# Mutations in a minibinder against a winged helix-turn-helix regulator

The target is a winged helix-turn-helix transcriptional regulator from Gammaproteobacteria, or possibly one domain of it.

Target sequence: MKVTTPPNDLANSDCQKISQVLARVGEKWSVLIIMLLSDGPQRFSEVKRAINGISQRMLTLCLRGLERDGLIKRTVIAVMPPHVEYELTPLGRSLTKPVIALGTWAREHIADIDTARAAFDTQDQDKGRAPPWQREHTKMP

Our initial working design: SNEALFQAQLEVFRKMYKENGGKLERFLKAARREYEKNHAKVEDNDEKELYLMTYEEGMKRFLKELQ

This is the structural model for those sequences.
């Protein structure tokens, strides 16, 4: 049996930092934004139109978070009225392959996932499992 | 940068003033009308805020040039 023992403080710090990056990229809208921007710079309105269902406020928050993480940059274009463009930084570009691969996997397997969910939900109903908000009873209809 | 925005707006005002015959009141009415039209079309609040700031500073600088 091999024992790998990283230093506790260094391993814990790296795990937390890695988890924070993964949490950011795991956010529903962040992945879609990164995939969209892999094709080049986009204005806010172009991103909003391309991502069905995202609100203006949510897009603003996601773009700020991605900018804070150094994955995108915001550029002001000196025309009248002013334009603002968002594009992947080199760091953000380096992330596109794994993000696109995850999106591709999800797209290719959503039907299988839907089938599994339906089977689980049918089995759950047949076993009479109570939803979490119901009282504890040994006999459920 | 903001300075690039201010210079771009200033050039627009210089052209607009000339196109309005160098008449200050006609220029001011045309500039306000164009600003309101374009501002209403901007979808991004960040771009709206930049446009307002740029319009105000550009107008301030342009009017100072006319002194």
């Amino acid at each position: 049996m091999k024992v790998t023992t990283p230093p506790n403080d260094l391993a814990n710090s790296d795990c937390q930092k890695i988890s924070q990056v993964l949490a950011r990229v795991g956010e529903k809208w962040s992945v879609l934004i990164i995939m969209l921007l892999s094709d080049g710079p986009q204005r806010f309105s172009e991103v909003k139109r391309a991502i069905n269902g995202i609100s203006q406020r949510m897009l603003t928050l996601c773009l700020r978070g991605l900018e804070r993480d150094g994955l995108i940059k915001r550029t002001v274009i000196a025309v009248m009225p002013p334009h603002v463009e968002y594009e992947l930084t080199p760091l953000g570009r380096s992330l596109t392959k794994p993000v696109i691969a995850l999106g591709t996997w999800a797209r290719e397997h959503i039907a299988d996932i839907d089938t599994a969910r339906a089977a689980f939900d049918t089995q759950d109903q047949d076993k009479g499992r109570a939803p979490p908000w119901q009282r504890e009873h040994t006999k459920m209809p | 940068s903001n300075e690039a925005l201010f210079q771009a707006q200033l050039e627009v005002f210089r052209k607009m003033y000339k196109e309005n015959g160098g008449k200050l009141e006609r220029f001011l009415k045309a500039a306000r009308r164009e600003y309101e039209k374009n501002h209403a079309k901007v979808e991004d609040n960040d771009e709206k805020e930049l446009y307002l700031m740029t319009y105000e500073e550009g107008m301030k600088r342009f009017l100072k040039e006319l002194q």

Every structure and every effect on binding described here comes from computational prediction, with no laboratory measurement behind it.

(1) We begin with p.Glu43Tyr + p.Tyr51Phe, which scores far below the working design. The binder's Glu43, in a loop, forms a salt bridge with target Arg49, while its Tyr51, in helix 3, rests on target Met80, Pro81 and Pro82. The mutant gives up a charge and a hydroxyl. Either might matter, but it cannot be placed reliably on the target, so its contacts are unknown.

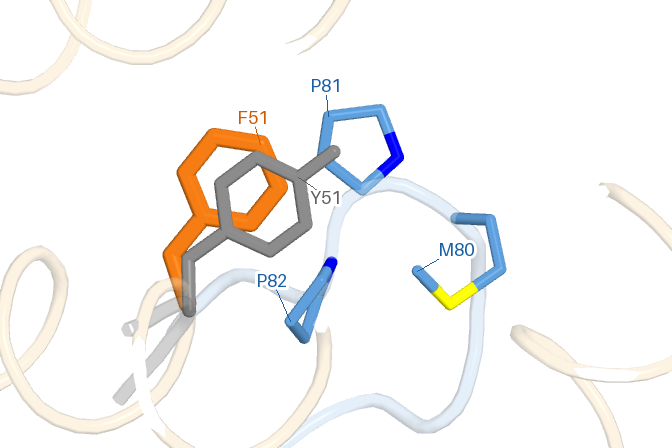
Binder mutation p.Tyr51Phe beside target Met80, Pro81 and Pro82, with the old side chain gray, the new one orange and target residues blue. Only one of the repeated predictions is pictured each time, with dashes for its possible hydrogen bonds; the text follows the consensus of the predictions, so the two can differ.

(2) With p.Leu5Phe + p.Asn45Arg, predicted binding is greatly reduced. Leu5, in binder helix 1, nestles among target Val76, Ala78, Met80 and Pro82, whereas Asn45, in helix 3, only grazes target Gln56. No dependable complex emerges for the mutant. A rigid ring may fit less easily than leucine, or the added positive charge may suit this arginine-bearing surface poorly.

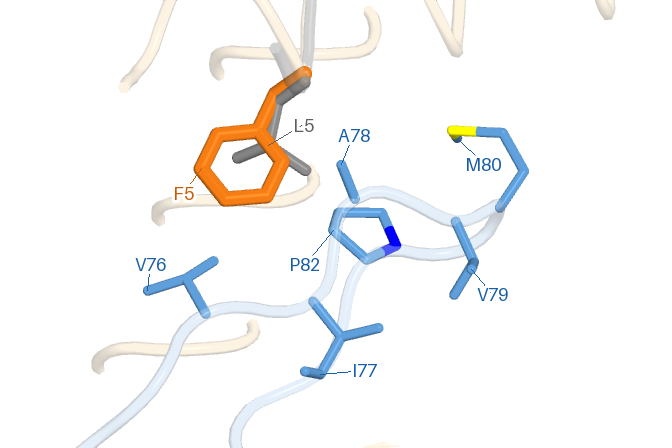
Binder mutation p.Leu5Phe with target Val76, Ala78, Met80 and Pro82.

(3) Next comes p.Ala4Phe + p.Glu47Phe, and it ranks far worse. Binder Ala4 hardly reaches target Ala78. Glu47, in helix 3, does much more: it pairs with target Arg43, lies against His83 and Val84, and hydrogen-bonds to the Val84 backbone. Phenylalanine can supply neither polar interaction, a plausible reason for the drop, although the mutant's placement is uncertain.

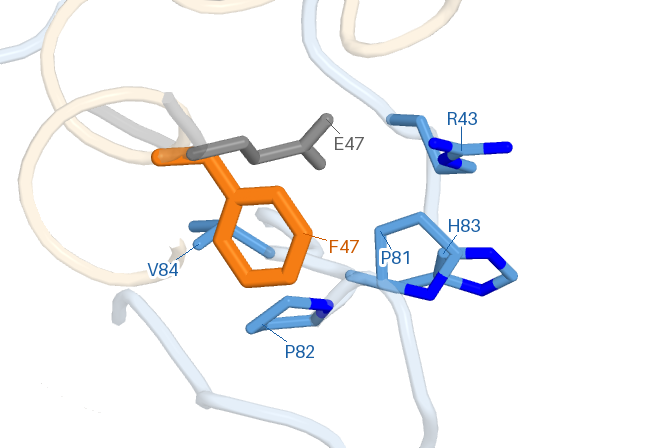
Binder mutation p.Glu47Phe, overlaid on the working design's pose, near target Arg43, His83 and Val84.

(4) The mutant p.Leu52Lys + p.Thr54Val underperforms in silico. Both positions are in binder helix 3, where Leu52 has no lasting contact with the target and Thr54 leans on target Met80. Lysine might disturb the binder's own packing, and valine removes a hydroxyl, but without a trustworthy pose the contacts cannot settle the cause.

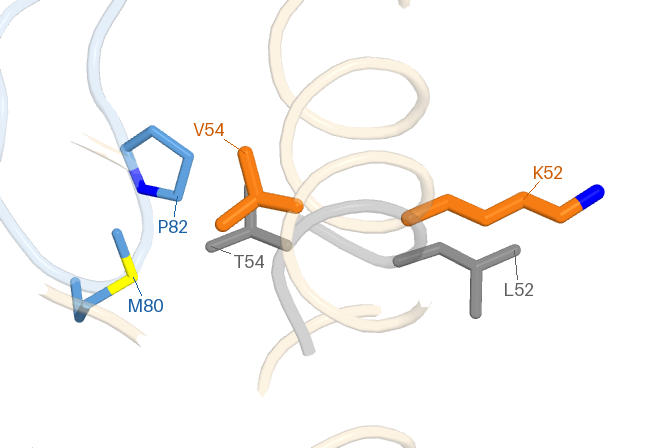
Binder mutations p.Leu52Lys + p.Thr54Val with target Met80 and Pro82.

(5) The pair p.Asn45Asp + p.Leu50Tyr is expected to reduce affinity. Binder Asn45 sits at the fringe, by target Gln56, while Leu50, also in helix 3, fits against target Val76 and Pro82. Tyrosine may be too bulky for that nonpolar spot, though the prediction leaves the new arrangement unresolved.

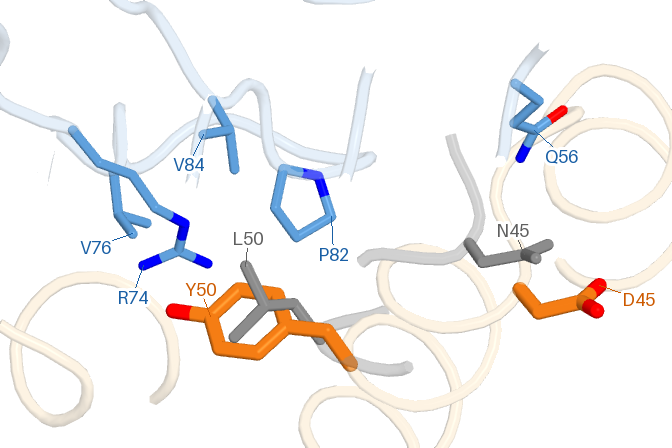
Binder mutations p.Asn45Asp + p.Leu50Tyr, overlaid on the working design's pose, near target Gln56, Val76 and Pro82.

(6) Now take p.Leu5Glu + p.Glu47Gln, which scores far below the working design. One mutation puts a charge where binder Leu5 meets the target's nonpolar patch around Val76 and Met80. The other neutralizes the partner of target Arg43. Both could be costly, and the mutant finds no convincing position on the target.

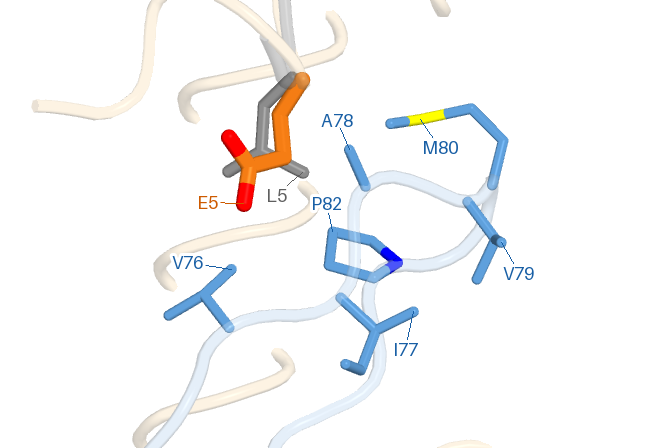
Binder mutation p.Leu5Glu, overlaid on the working design's pose, near target Val76, Ala78, Met80 and Pro82.

(7) For p.Asn38Thr + p.Leu50Asp, predicted binding is sharply reduced. Asn38, in binder helix 2, touches target Pro81, and Leu50 covers target Val76 and Pro82. We have no reliable view of the new contacts. Burying aspartate against nonpolar side chains would probably be unfavorable, though the threonine may contribute too.

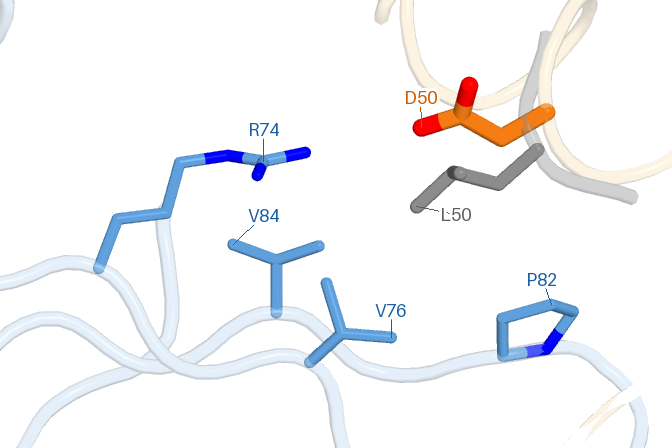
Binder mutation p.Leu50Asp, overlaid on the working design's pose, near target Arg74, Val76, Pro82 and Val84.

(8) The combination p.Gln9Phe + p.Asn38Leu ranks much worse. In the working design, Gln9 of helix 1 lies on target Met80 and Asn38 on target Pro81. Greasier side chains might seem suited to such partners, yet the mutant has no well-defined pose, and the original contacts do not explain the loss.

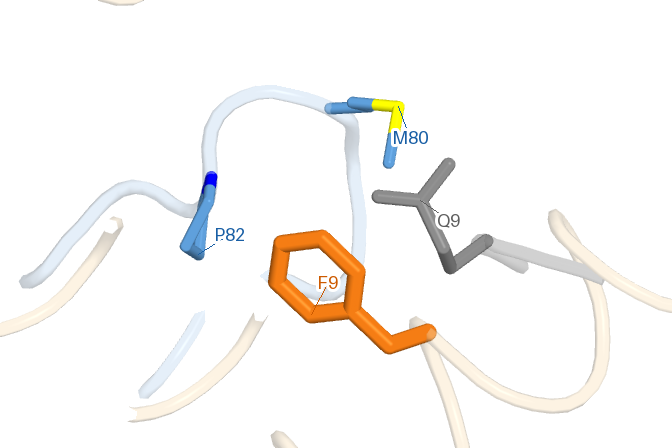
Binder mutation p.Gln9Phe beside target Met80 and Pro82.

(9) With p.Ala8Glu + p.Gln9Trp, affinity is expected to fall. These neighbors in binder helix 1 both face target Met80, with Ala8 just brushing it and target Ala78. Both replacements are larger and one is charged, so crowding of a nonpolar surface is a reasonable guess. The modelled complex is too uncertain to confirm it.

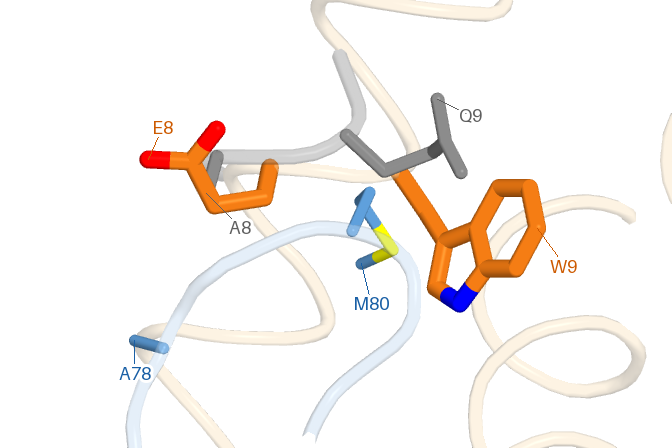
Binder mutations p.Ala8Glu + p.Gln9Trp beside target Ala78 and Met80.

(10) The mutant p.Leu5Phe + p.Glu47Gln scores below the working design. Here the binder adopts a different pose. Its Phe5 meets target Val76, Pro82 and Val84, leaving behind leucine's contacts with Ala78 and Met80. Its Gln47 holds no stable contact, so the links to target Arg43 and the Val84 backbone are gone. This suggests that the original pair helps set the binder's orientation.

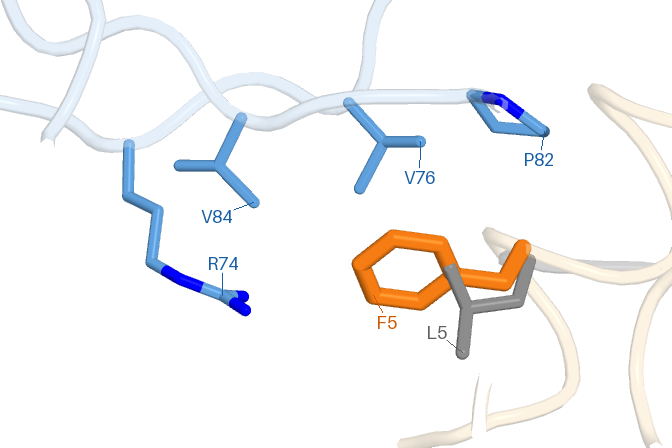
Binder mutation p.Leu5Phe, with the old binder overlaid on the new pose, near target Arg74, Val76, Pro82 and Val84.

(11) Next, p.Leu5Trp + p.Ala8Met underperforms heavily in silico. Binder Leu5 and Ala8 both face target Ala78 and Met80, and both now grow. The mutant cannot be positioned with confidence. As with the other enlargements in helix 1, we may infer that this face has little room to spare.

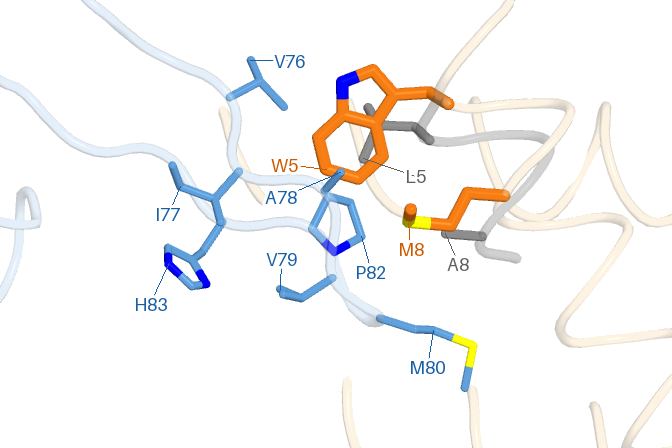
Binder mutations p.Leu5Trp + p.Ala8Met with target Val76, Ala78, Met80, Pro82 and their neighbors.

(12) Predicted binding is reduced for p.Asn38Glu + p.Thr54Val. The original binder residues touch target Pro81 and Met80, respectively, and where their replacements sit is unclear. Both mutants containing Val54 have fallen behind, but each carries another mutation, so we cannot single out valine.

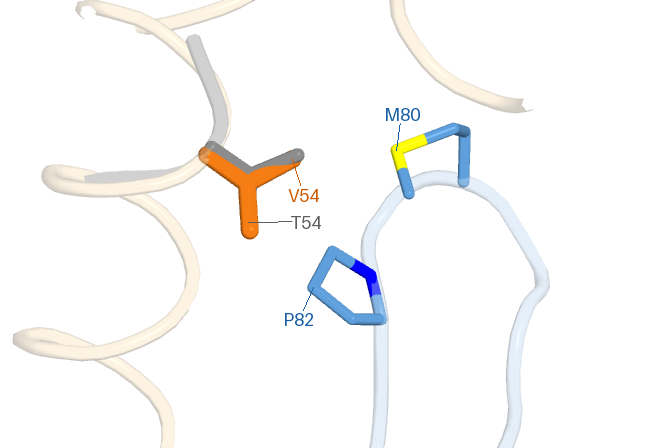
Binder mutation p.Thr54Val beside target Met80 and Pro82.

(13) The pair p.Glu43His + p.Thr54Ser ranks better and becomes the working design. In the binder's loop, His43 gives up the salt bridge to target Arg49 and only skims target Gln56. Ser54, which keeps threonine's hydroxyl without its methyl, stays against target Met80. Binder Leu5 also slips away from target Val76 and Ala78. These contacts do not account for the gain, and neither mutation is tested alone.

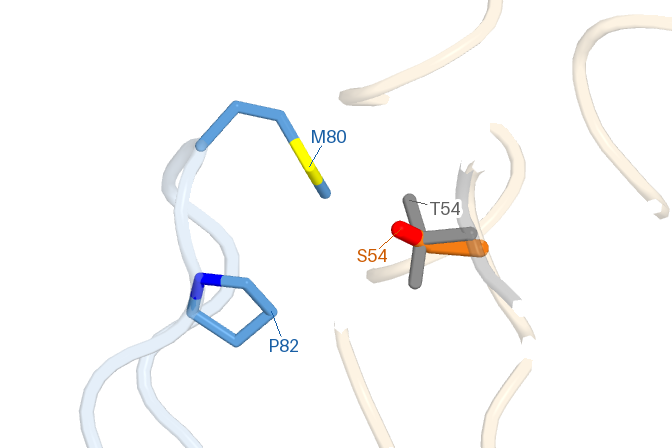
Binder mutation p.Thr54Ser beside target Met80 and Pro82.

(14) On this new background, p.Asn38Leu + p.Glu47Val is expected to reduce affinity. Binder Leu38 touches target Pro81, as asparagine does. Val47 still reaches target Pro82 and Val84, but loses His83, the Arg43 salt bridge and the hydrogen bond to the Val84 backbone. Binder Asp46 also parts from target Arg74. Nonpolar contact seems a poor substitute for these polar links.

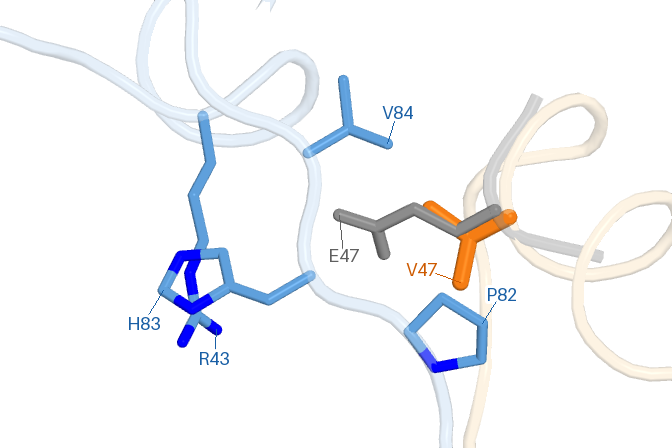
Binder mutation p.Glu47Val with target Arg43, Pro82, His83 and Val84.

(15) The mutant p.His43Glu + p.Asp46Tyr outperforms the working design in silico, and both mutations are carried forward alongside Ser54. The restored Glu43 now lies on target Phe44 and makes a backbone hydrogen bond to target Gln56. In helix 3, Tyr46 trades aspartate's salt bridge with target Arg74 for packing against Arg74 and Val84. Binder Asp44 gains contact and a hydrogen bond with target Tyr86, while binder Ala8 and Val42 leave target Ala78 and Pro81, respectively. The broad ring and the resettled loop may together give a closer fit.

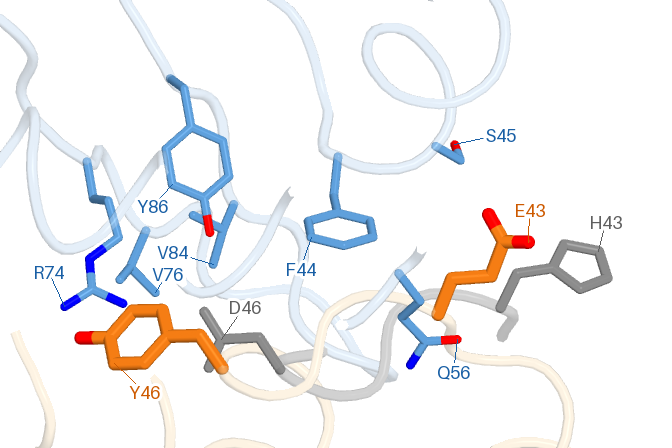
Binder mutations p.His43Glu + p.Asp46Tyr with target Phe44, Gln56, Arg74, Val84 and Tyr86.

(16) With p.Tyr46Arg + p.Glu47Asp, the mutant scores far below the working design. Binder Arg46 still touches target Arg74 and pairs with Glu67, but brings its positive charge close to Arg64 and Arg74. The shorter Asp47 keeps target Val84 as a neighbor, yet loses the backbone hydrogen bond and switches from Arg43 to Arg74. Binder Asp44 exchanges target Tyr86 for Thr60, and Leu5 regains target Val76. Repulsion and the lost glutamate interactions probably outweigh the new contacts.

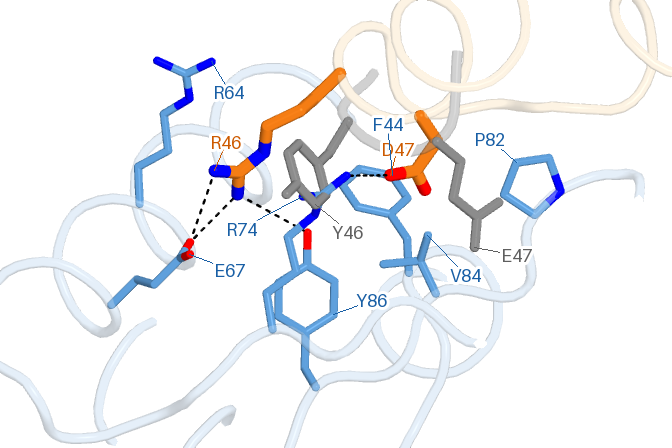
Binder mutations p.Tyr46Arg + p.Glu47Asp with target Arg64, Glu67, Arg74, Val84 and Tyr86.

(17) For p.Ala8Gly + p.Ser54Lys, predicted binding is greatly reduced. Binder Ala8 and Ser54 both rest on target Met80. Glycine may loosen helix 1, and a long, charged lysine may fit badly beside methionine, but no credible pose is available to distinguish these ideas.

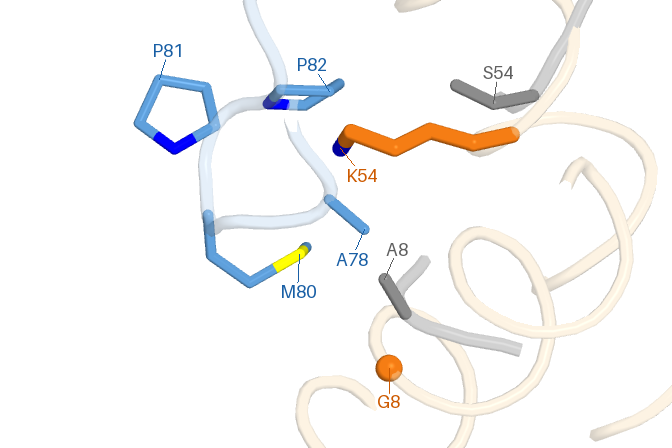
Binder mutations p.Ala8Gly + p.Ser54Lys with target Ala78, Met80, Pro81 and Pro82.

The best design overall is mutant 15. Because position 43 returns to glutamate, it differs from the start only by p.Asp46Tyr + p.Thr54Ser. It ranks far better than the start, and its interface is predicted with confidence.

Final sequence: SNEALFQAQLEVFRKMYKENGGKLERFLKAARREYEKNHAKVEDNYEKELYLMSYEEGMKRFLKELQ

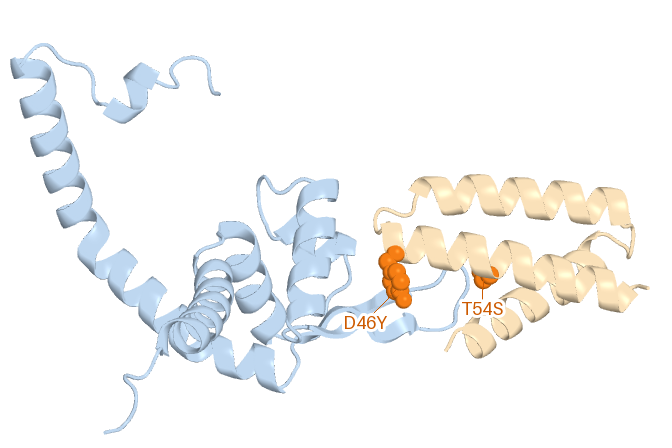
The whole final complex, with the target pale blue, the binder pale orange and the side chains from p.Asp46Tyr + p.Thr54Ser as orange spheres.

So what does this target want? The predictions favor a snug fit around its Met80, Pro81 and Pro82 loop and nearby Val76. The binder supplies this with medium-sized nonpolar Leu5 and Leu50, aromatic Tyr51, small Ala8 and Ser54, and support from Gln9, Val12 and Asn38.

They also favor glutamate at binder position 47, apparently for having both the charge and the reach to engage target Arg43 and the Val84 backbone. Beside it, the best design lays Tyr46 against target Arg74 and Val84, while its loop residues Glu43 and Asp44 meet target Phe44, Gln56 and Tyr86.

The predictions argue against extra bulk on the contact face of helix 1, acidic residues at binder positions 5 and 50, positive charge at 46 or 54, and replacing Glu47. Since the mutations come in pairs, each of these single-position preferences remains an inference.